# Substitutions in a minibinder against a bacterial NIPSNAP family protein

The target is a bacterial protein of the NIPSNAP family, possibly a single domain of it. The binding site combines a helical surface with neighbouring strands and a loop, where aromatic and aliphatic side chains lie among charged ones.

Target sequence: MYQLRIYKVNPEKREAFHDRFKNHAMRIMQKYEFSMVAMWESFTEHDLEFIYILDWPDIETMKIQWEAFLADQEWIDIKKKMDLDIGEPVLQVTDRILNPIEYSPISTIQVP

Starting binder, a helical design of 81 residues: RDEIYERLLRLLDEYAPYAPEAARKLREAVLLARAVGDEDLFEYVKEAARDFEENVGSMSPEQIREMIEKILNKLQRMASP

Folding the sequences together gives this model.
């Protein structure tokens, strides 16, 4: 199963958001065995969006590993510092579960 | 401090008809916050429950919906990588 995440990001904090995700979130996500499929950025007329897909074996594993990631003290400290320094760059979160469709050209994704 | 999380969960159960989808998502976000145990998440949930309970009697249906959506948005942002 896949988890689709869409963040609406404050454009004034774009660089700080990408630095946090690239230099910290990715590494800590790997610590808790998050399987990142892909990441994209999209600019719409009114919104800057950051989009990513995670691959999970099941919903129970997804919940356990998200709890572990969010409870990680290094991550908590990183989030707290950025919020104090410049404010949280993420303005809105969309979170959806996606199930593979048999006739899709890519019904399962192998992450290297 | 399960009592604080349960306080907000009970409010959501009572007022869910005003914003059914947002209330469902917020319930899940509150349960995640409880499981994580982060102090900043706890303090926000405590503040949100107090504010909601103190003001809901004077809110229109639209204001109740907006309150639920506001709390959901904040918890989701606090929990974003």
């Amino acid at each position: 199963m896949y988890q689709l995440r869409i963040y609406k990001v404050n454009p004034e904090k774009r660089e700080a958001f990408h630095d946090r995700f690239k230099n910290h979130a990715m590494r800590i996500m790997q610590k808790y065995e998050f399987s990142m499929v892909a990441m994209w950025e999209s600019f719409t007329e009114h919104d800057l969006e950051f989009i990513y897909i995670l691959d999970w074996p099941d919903i129970e594993t997804m919940k356990i590993q998200w709890e572990a990631f969010l409870a990680d003290q290094e991550w908590i400290d990183i989030k707290k510092k950025m919020d104090l320094d410049i404010g949280e760059p993420v303005l809105q979160v969309t979170d959806r579960i996606l199930n593979p469709i048999e006739y899709s050209p890519i019904s399962t994704i192998q992450v290297p | 401090r399960d009592e604080i999380y349960e306080r907000l969960l009970r409010l959501l159960d009572e007022y869910a008809p005003y914003a059914p989808e947002a209330a469902r998502k917020l319930r899940e976000a509150v349960l995640l916050a409880r499981a994580v145990g982060d102090e900043d998440l706890f303090e926000y949930v405590k503040e949100a429950a107090r504010d909601f309970e103190e003001n809901v009697g004077s809110m229109s249906p639209e204001q109740i919906r907006e309150m639920i959506e506001k709390i959901l948005n904040k918890l989701q942002r606090m929990a974003s990588p």

All structures and binding outcomes here are computed estimates, and none has been measured.

In the starting model, the binder's second helix lies against target Glu67, Leu70 and Ala71. Its fourth helix meets target Val90, Leu91 and Val93, and its tail ends among aromatic side chains. Each variant is made from, and compared with, the working design, meaning the best one so far.

## Leucine 32 to isoleucine

Against the working design, leucine 32 to isoleucine loses on predicted binding. Leu32, on the binder's second helix, rests against target Glu67 and Leu70, whereas isoleucine only grazes them. Binder Ala35 also loses contact with Glu67. The two side chains are the same size, so branching nearer the backbone probably costs useful reach.

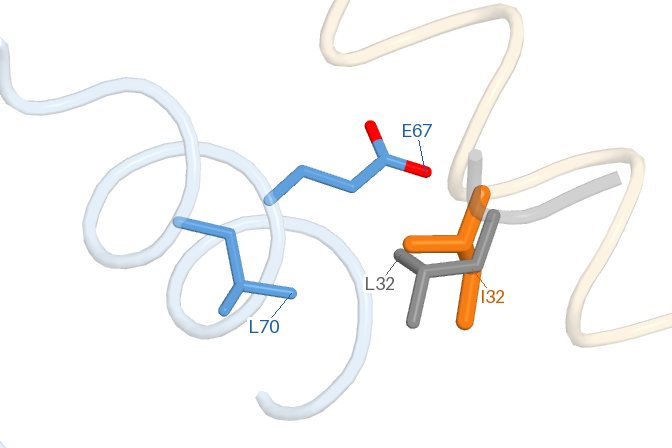
Leucine 32 to isoleucine beside target Glu67 and Leu70, with the old side chain gray, the new one orange and target residues blue. The close-ups each come from a single predicted structure, whose polar contacts are dashed; the text counts only contacts that most of the models share.

## Methionine 78 to phenylalanine and serine 80 to threonine

The variant combining methionine 78 to phenylalanine with serine 80 to threonine is predicted to lose a great deal of affinity. Binder position 78, on the fourth helix, keeps its backbone hydrogen bond to target Lys79. In the tail, Thr80 retains serine's bonds to Lys79 and its packing on target Tyr7, but leaves target Val90. Binder Ala79 gains a backbone bond to target Arg5, while binder Asp38 comes off target Ile76. Neither substitution can be singled out from this pair.

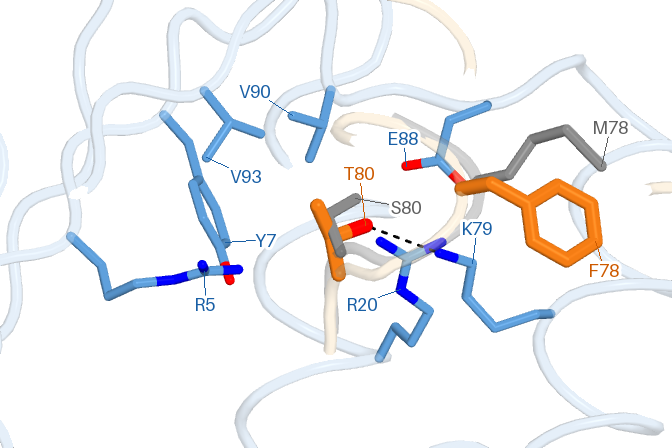
Methionine 78 to phenylalanine and serine 80 to threonine, with target residues including Arg5, Tyr7, Lys79 and Val90.

## Aspartate 38 to phenylalanine and proline 81 to glutamine

Aspartate 38 to phenylalanine with proline 81 to glutamine is modelled as far looser than the working design. Binder Asp38 is a loop residue touching target Ile76. The terminal Pro81 nestles among target Tyr7, Phe21, Met29, Trp66, Phe69 and Trp75, and its backbone bonds to target Arg20. The variant cannot be placed reliably on the target. A flexible, polar glutamine seems a poor match for this hydrophobic pocket, although Phe38 may contribute too.

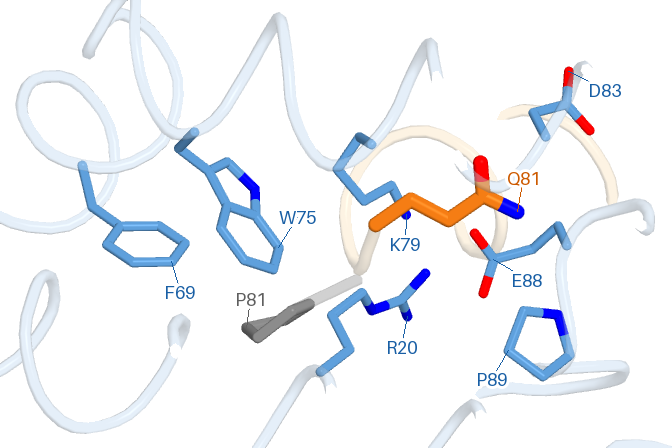
Proline 81 to glutamine, overlaid on the earlier design's pose, with target residues including Arg20, Phe69 and Trp75.

## Valine 36 to isoleucine

With valine 36 changed to isoleucine, the binder is expected to bind less strongly. Both side chains pack from the second helix onto target Leu70 and Ala71, but in the variant binder Ala35 loses its contact with target Glu67. The extra carbon may prop the helix away from the surface.

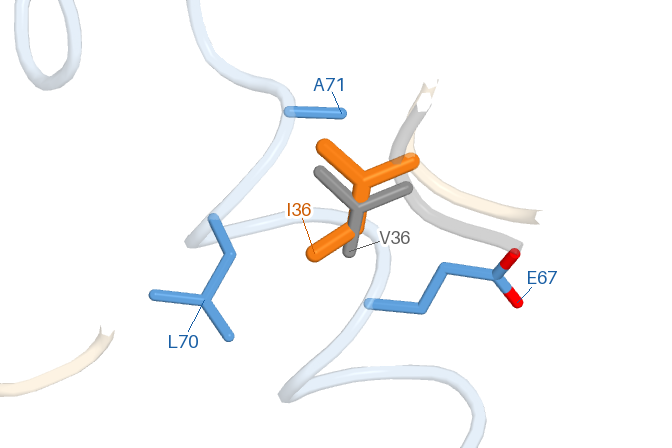
Valine 36 to isoleucine, with target Glu67, Leu70 and Ala71.

## Asparagine 73 to aspartate

Asparagine 73 to aspartate weakens predicted binding. Asn73, on the binder's fourth helix, hydrogen bonds to the backbone of target Leu91, while aspartate makes no lasting contact. An asparagine amide can donate a hydrogen bond to a backbone carbonyl and a carboxylate cannot, which plausibly explains the loss.

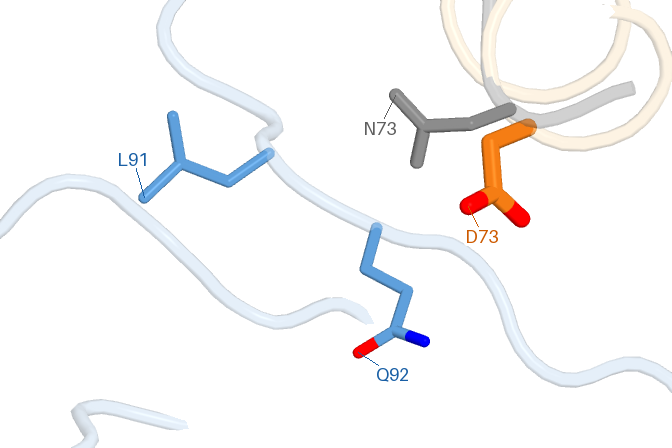
Asparagine 73 to aspartate, with target Leu91 and Gln92.

## Alanine 35 to glycine and isoleucine 64 to valine

The variant with alanine 35 to glycine and isoleucine 64 to valine is predicted to gain affinity. On the binder's second helix, Ala35 packs against target Glu67, which glycine scarcely reaches. Position 64, on the fourth helix, has no steady contact with the target in either form. The contacts do not explain the gain or assign it to either substitution. Both enter the working design.

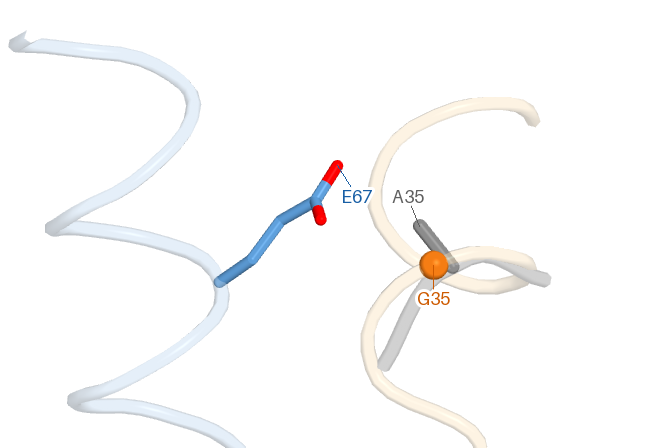
Alanine 35 to glycine beside target Glu67.

## Alanine 79 to glutamine

Alanine 79 to glutamine is expected to be tighter than the working design. This residue, at the end of the binder's fourth helix, packs on target Leu70 before and after. Glutamine's longer side chain may cover the leucine more fully while leaving its amide in water. The gain comes even though binder Met78 loses its backbone bond to target Lys79. Gln79 is carried forward.

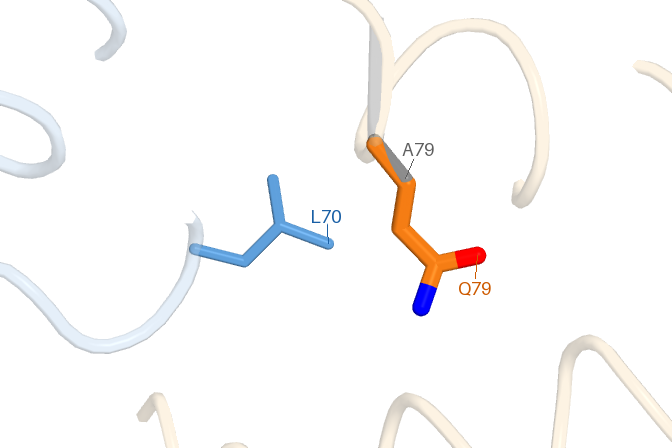
Alanine 79 to glutamine beside target Leu70.

## Valine 36 to phenylalanine

Bearing valine 36 to phenylalanine, the binder is predicted to bind far less strongly. Binder Val36 now sits against target Glu67 as well as Leu70 and Ala71, and with phenylalanine no dependable complex emerges. Taken with the isoleucine result, this suggests there is little room for anything larger than valine.

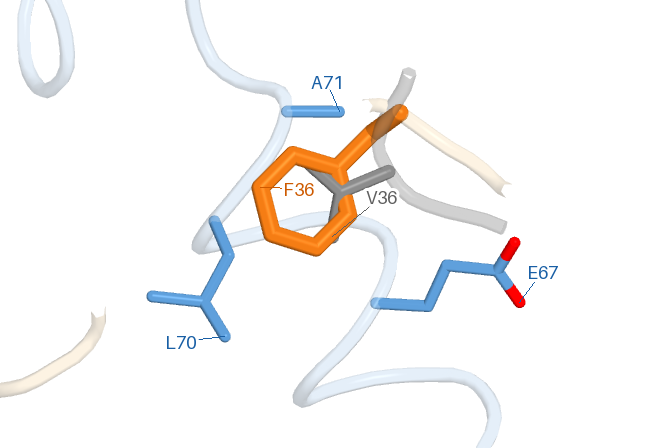
Valine 36 to phenylalanine, with target Glu67, Leu70 and Ala71.

## Methionine 78 to phenylalanine

Against the working design, methionine 78 to phenylalanine on its own loses on computed binding. Either side chain only brushes target Lys79, so the contacts offer no explanation. Phe78 may account for part of the earlier loss alongside Thr80, though the binder has changed since that comparison.

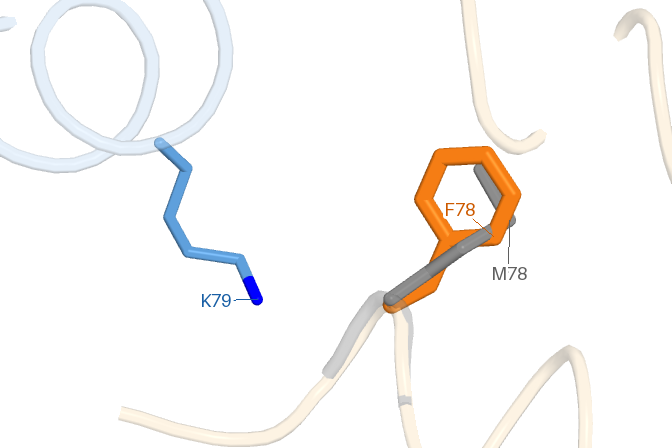
Methionine 78 to phenylalanine beside target Lys79.

## Glycine 35 to alanine

The glycine 35 to alanine variant is expected to lose affinity. Restoring the methyl group restores packing on target Glu67, yet the added contact does not pay. Because binder Val64 stays in place, this reversal shows that glycine itself is favored here. It may let the second helix settle closer to the target, despite alanine usually being the better helix former.

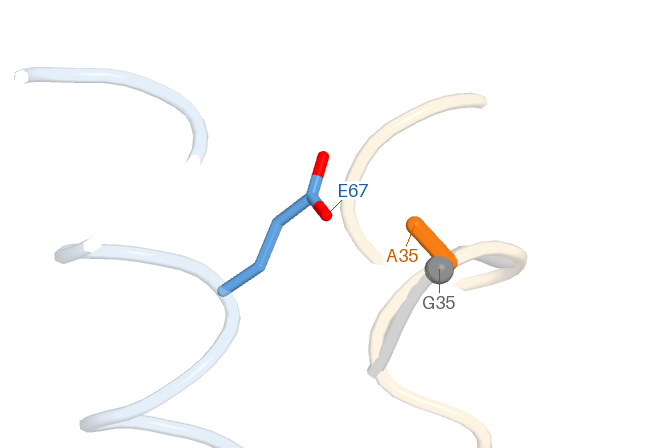
Glycine 35 to alanine beside target Glu67.

## Aspartate 38 to isoleucine

Aspartate 38 to isoleucine is about level with the working design in predicted binding. Both residues touch target Ile76 from the binder's loop, and the hydrophobic match brings no net benefit. The variant also lacks a salt bridge that the working design now makes between binder Glu28 and target Lys63. Asp38 stays.

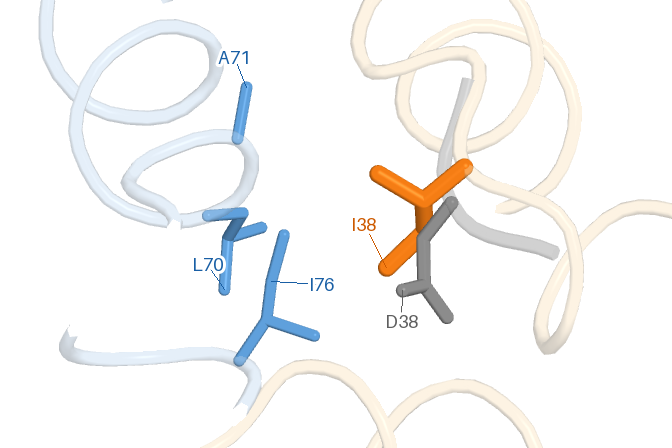
Aspartate 38 to isoleucine, with target Leu70, Ala71 and Ile76.

## Arginine 77 to asparagine

With arginine 77 changed to asparagine, the binder is modelled to bind less strongly. Arg77, on the fourth helix, packs on target Leu91, bonds to the backbone of target Val90, and uses its own backbone to bond to target Lys79. Asparagine keeps all of this and adds a bond to the Leu91 backbone, so local contacts do not explain the decline. Arginine's length or charge may matter, and binder Glu28 also loses its bridge to target Lys63.

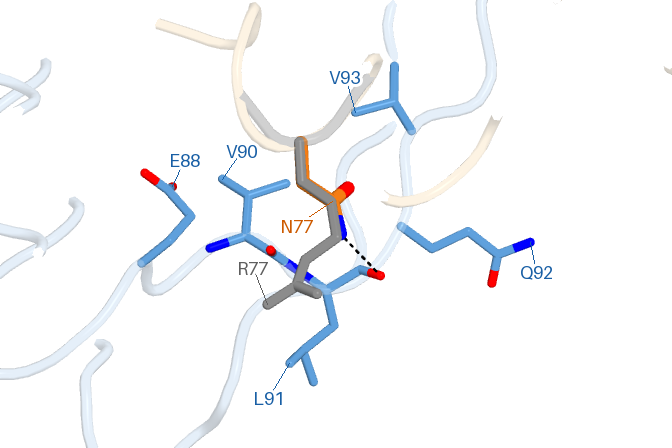
Arginine 77 to asparagine, with target residues including Glu88, Val90 and Leu91.

## Arginine 77 to glutamate

Against the working design, arginine 77 to glutamate is predicted to weaken binding. The backbone bond to target Lys79 survives, but the side chain leaves target Val90 and Leu91 and lies against target Glu88, bringing like charges together. Binder Ser80 also comes off Val90. Both replacements at position 77 fit a preference for a long, positive side chain near this acidic residue.

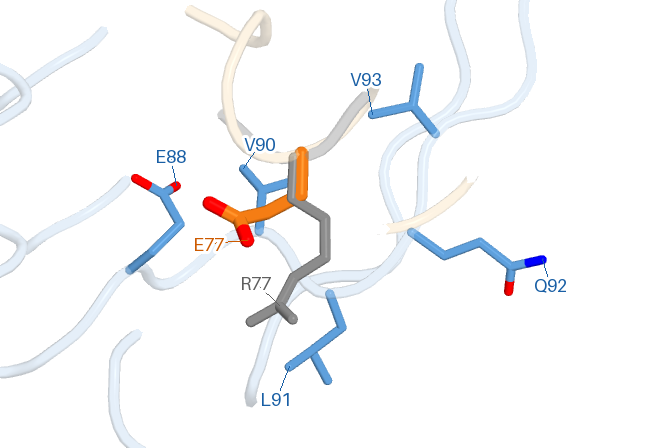
Arginine 77 to glutamate, with target residues including Glu88, Val90 and Leu91.

## Leucine 32 to valine

The leucine 32 to valine variant is predicted to lose affinity. Like isoleucine, valine makes only glancing contact with target Glu67 and Leu70, and the salt bridge from binder Glu28 to target Lys63 disappears. Both replacements branch next to the backbone, supporting the inference that leucine's reach is what suits this position.

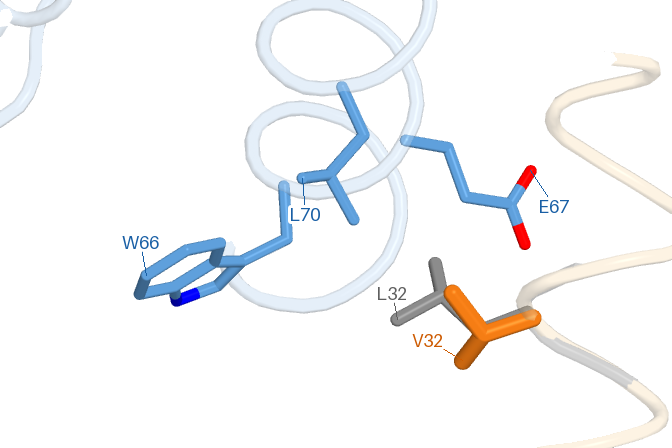
Leucine 32 to valine, with target Trp66, Glu67 and Leu70.

## Glutamate 28 to alanine and valine 36 to methionine

Glutamate 28 to alanine with valine 36 to methionine is modelled as much looser than the working design. Both lie on the binder's second helix. Alanine removes the charge that pairs with target Lys63, and methionine lengthens the side chain facing target Glu67, Leu70 and Ala71. No trustworthy bound arrangement results. Crowding at position 36 would agree with the other substitutions there, but the two effects cannot be separated.

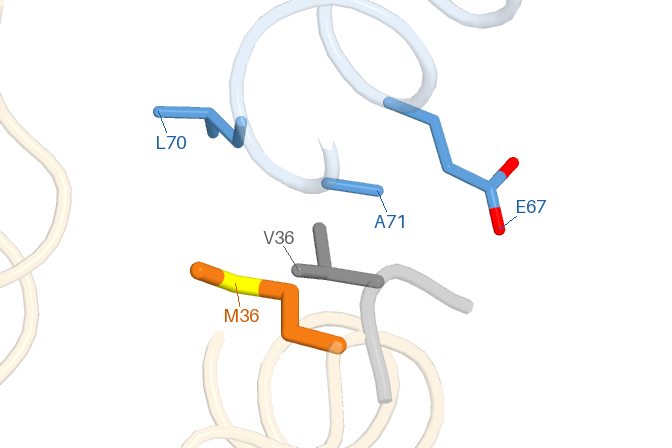
Valine 36 to methionine, with target Glu67, Leu70 and Ala71.

## Glutamate 28 to isoleucine

Bearing glutamate 28 to isoleucine, the binder is expected to bind less strongly. The salt bridge to target Lys63 goes, and isoleucine finds no stable contact in its place. An acidic side chain therefore seems useful opposite this lysine.

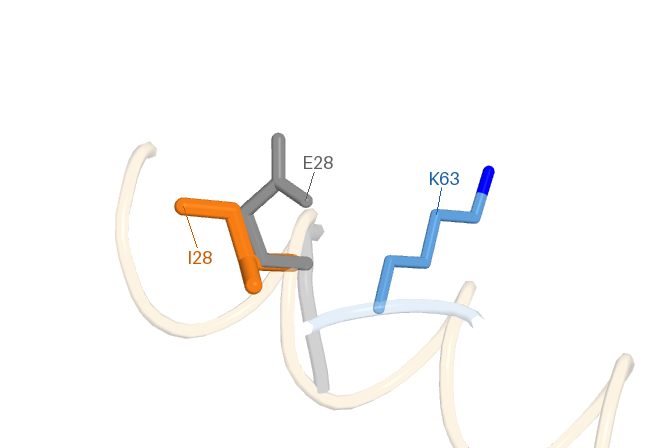
Glutamate 28 to isoleucine beside target Lys63.

## Serine 80 to isoleucine

Against the working design, serine 80 to isoleucine roughly ties on predicted binding. This tail position still packs on target Tyr7 and Val90, but its backbone bond moves from target Lys79 to Trp75. Binder Met78 gains a backbone bond to Lys79 as binder Arg77 loses one. The links from binder Glu28 to target Lys63 and from binder Asn73 to target Leu91 also lapse. Greater hydrophobic burial may offset these losses. Ser80 is retained.

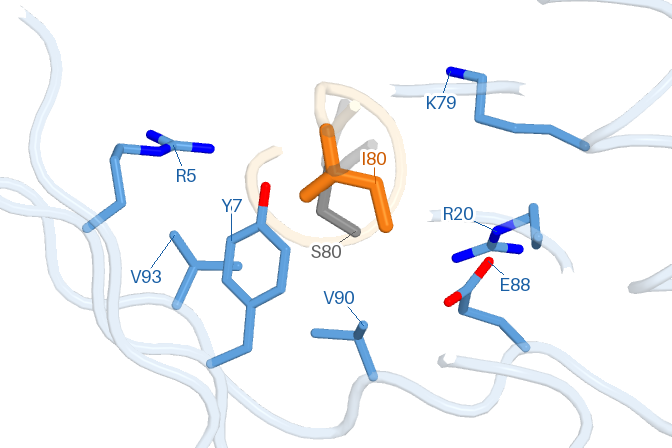
Serine 80 to isoleucine, with target residues including Tyr7, Lys79 and Val90.

## Leucine 41 to tyrosine

The leucine 41 to tyrosine variant is predicted to gain affinity. Leu41, on the binder's third helix, has no steady contact with the target, whereas tyrosine just reaches target Leu70. The ring may extend the cover around that leucine or brace the binder's helices, but so light a contact hardly explains the gain. Tyr41 joins the working design.

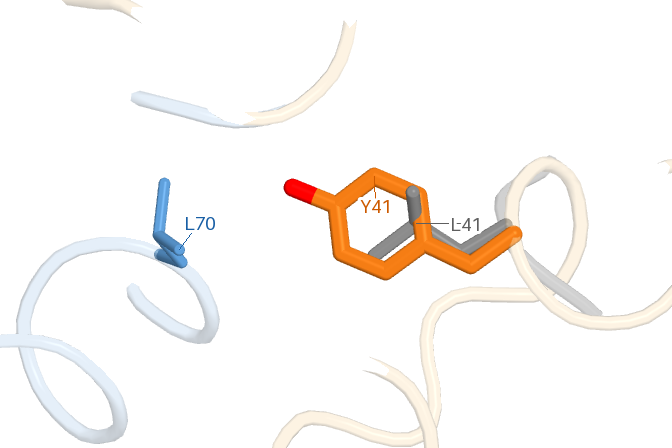
Leucine 41 to tyrosine beside target Leu70.

## Asparagine 73 to serine and methionine 78 to serine

Asparagine 73 to serine with methionine 78 to serine is expected to be looser than the working design. Binder Ser73 only skims target Leu91, without asparagine's hydrogen bond, perhaps because it is too short. Position 78 remains in marginal contact with target Lys79, and binder Glu28 loses its bridge to target Lys63. The result agrees with the aspartate variant at position 73, but Ser78 may share responsibility.

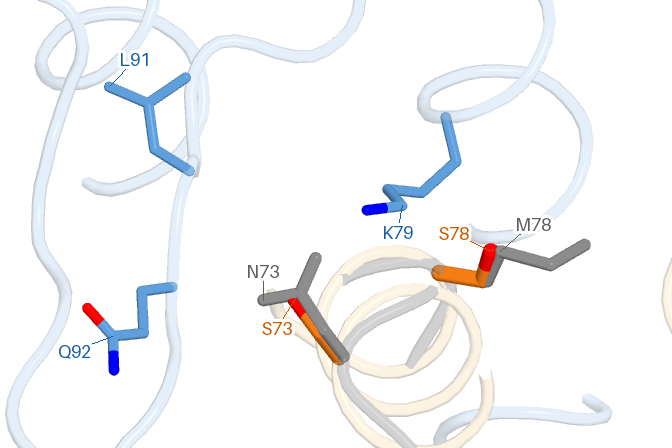
Asparagine 73 to serine and methionine 78 to serine, with target Lys79, Leu91 and Gln92.

## The resulting design

The best design overall carries alanine 35 to glycine, leucine 41 to tyrosine, isoleucine 64 to valine and alanine 79 to glutamine. It is predicted to bind far better than the starting design, and its interface is modelled with confidence.

Final sequence: RDEIYERLLRLLDEYAPYAPEAARKLREAVLLARGVGDEDYFEYVKEAARDFEENVGSMSPEQVREMIEKILNKLQRMQSP

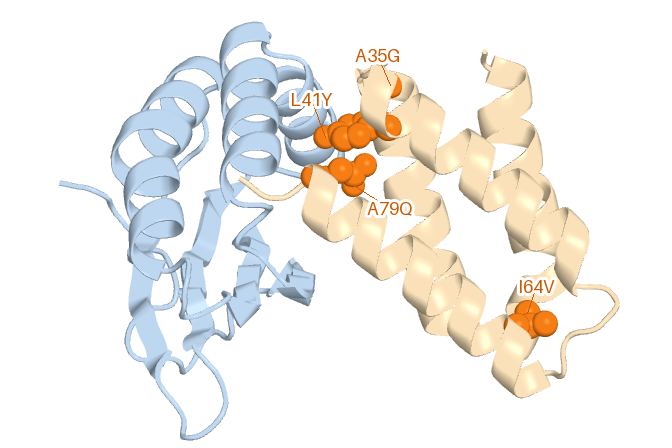
The whole final complex, with the target pale blue, the binder pale orange and side chains that differ from the start as orange spheres.

## What this target wants from a binder

The predictions favor a close fit around target Glu67, Leu70 and Ala71, made by binder Leu32 and Val36 with glycine at 35. Binder Gln79 and Tyr41 improve predicted binding beside target Leu70. The predictions disfavor early branching at 32, a methyl group at 35 and extra bulk at 36.

Along target Val90 to Val93, the favored binder has an amide donor at 73 and arginine at 77, with Gln76 packing on Val93. An acid is disfavored at 73 or 77, but favored at 28 opposite target Lys63, although some variants lose that bridge with no net predicted cost.

In the tail, binder Pro81 fills the pocket of target Phe21, Met29, Trp66, Phe69 and Trp75 and looks worth keeping, though it is never varied alone. Methionine is preferred to phenylalanine at 78, while positions 38 and 80 each accept isoleucine without benefit. Throughout, the predictions favor side chains that fit the available space and meet suitable polar partners, and an added contact alone does not ensure a gain.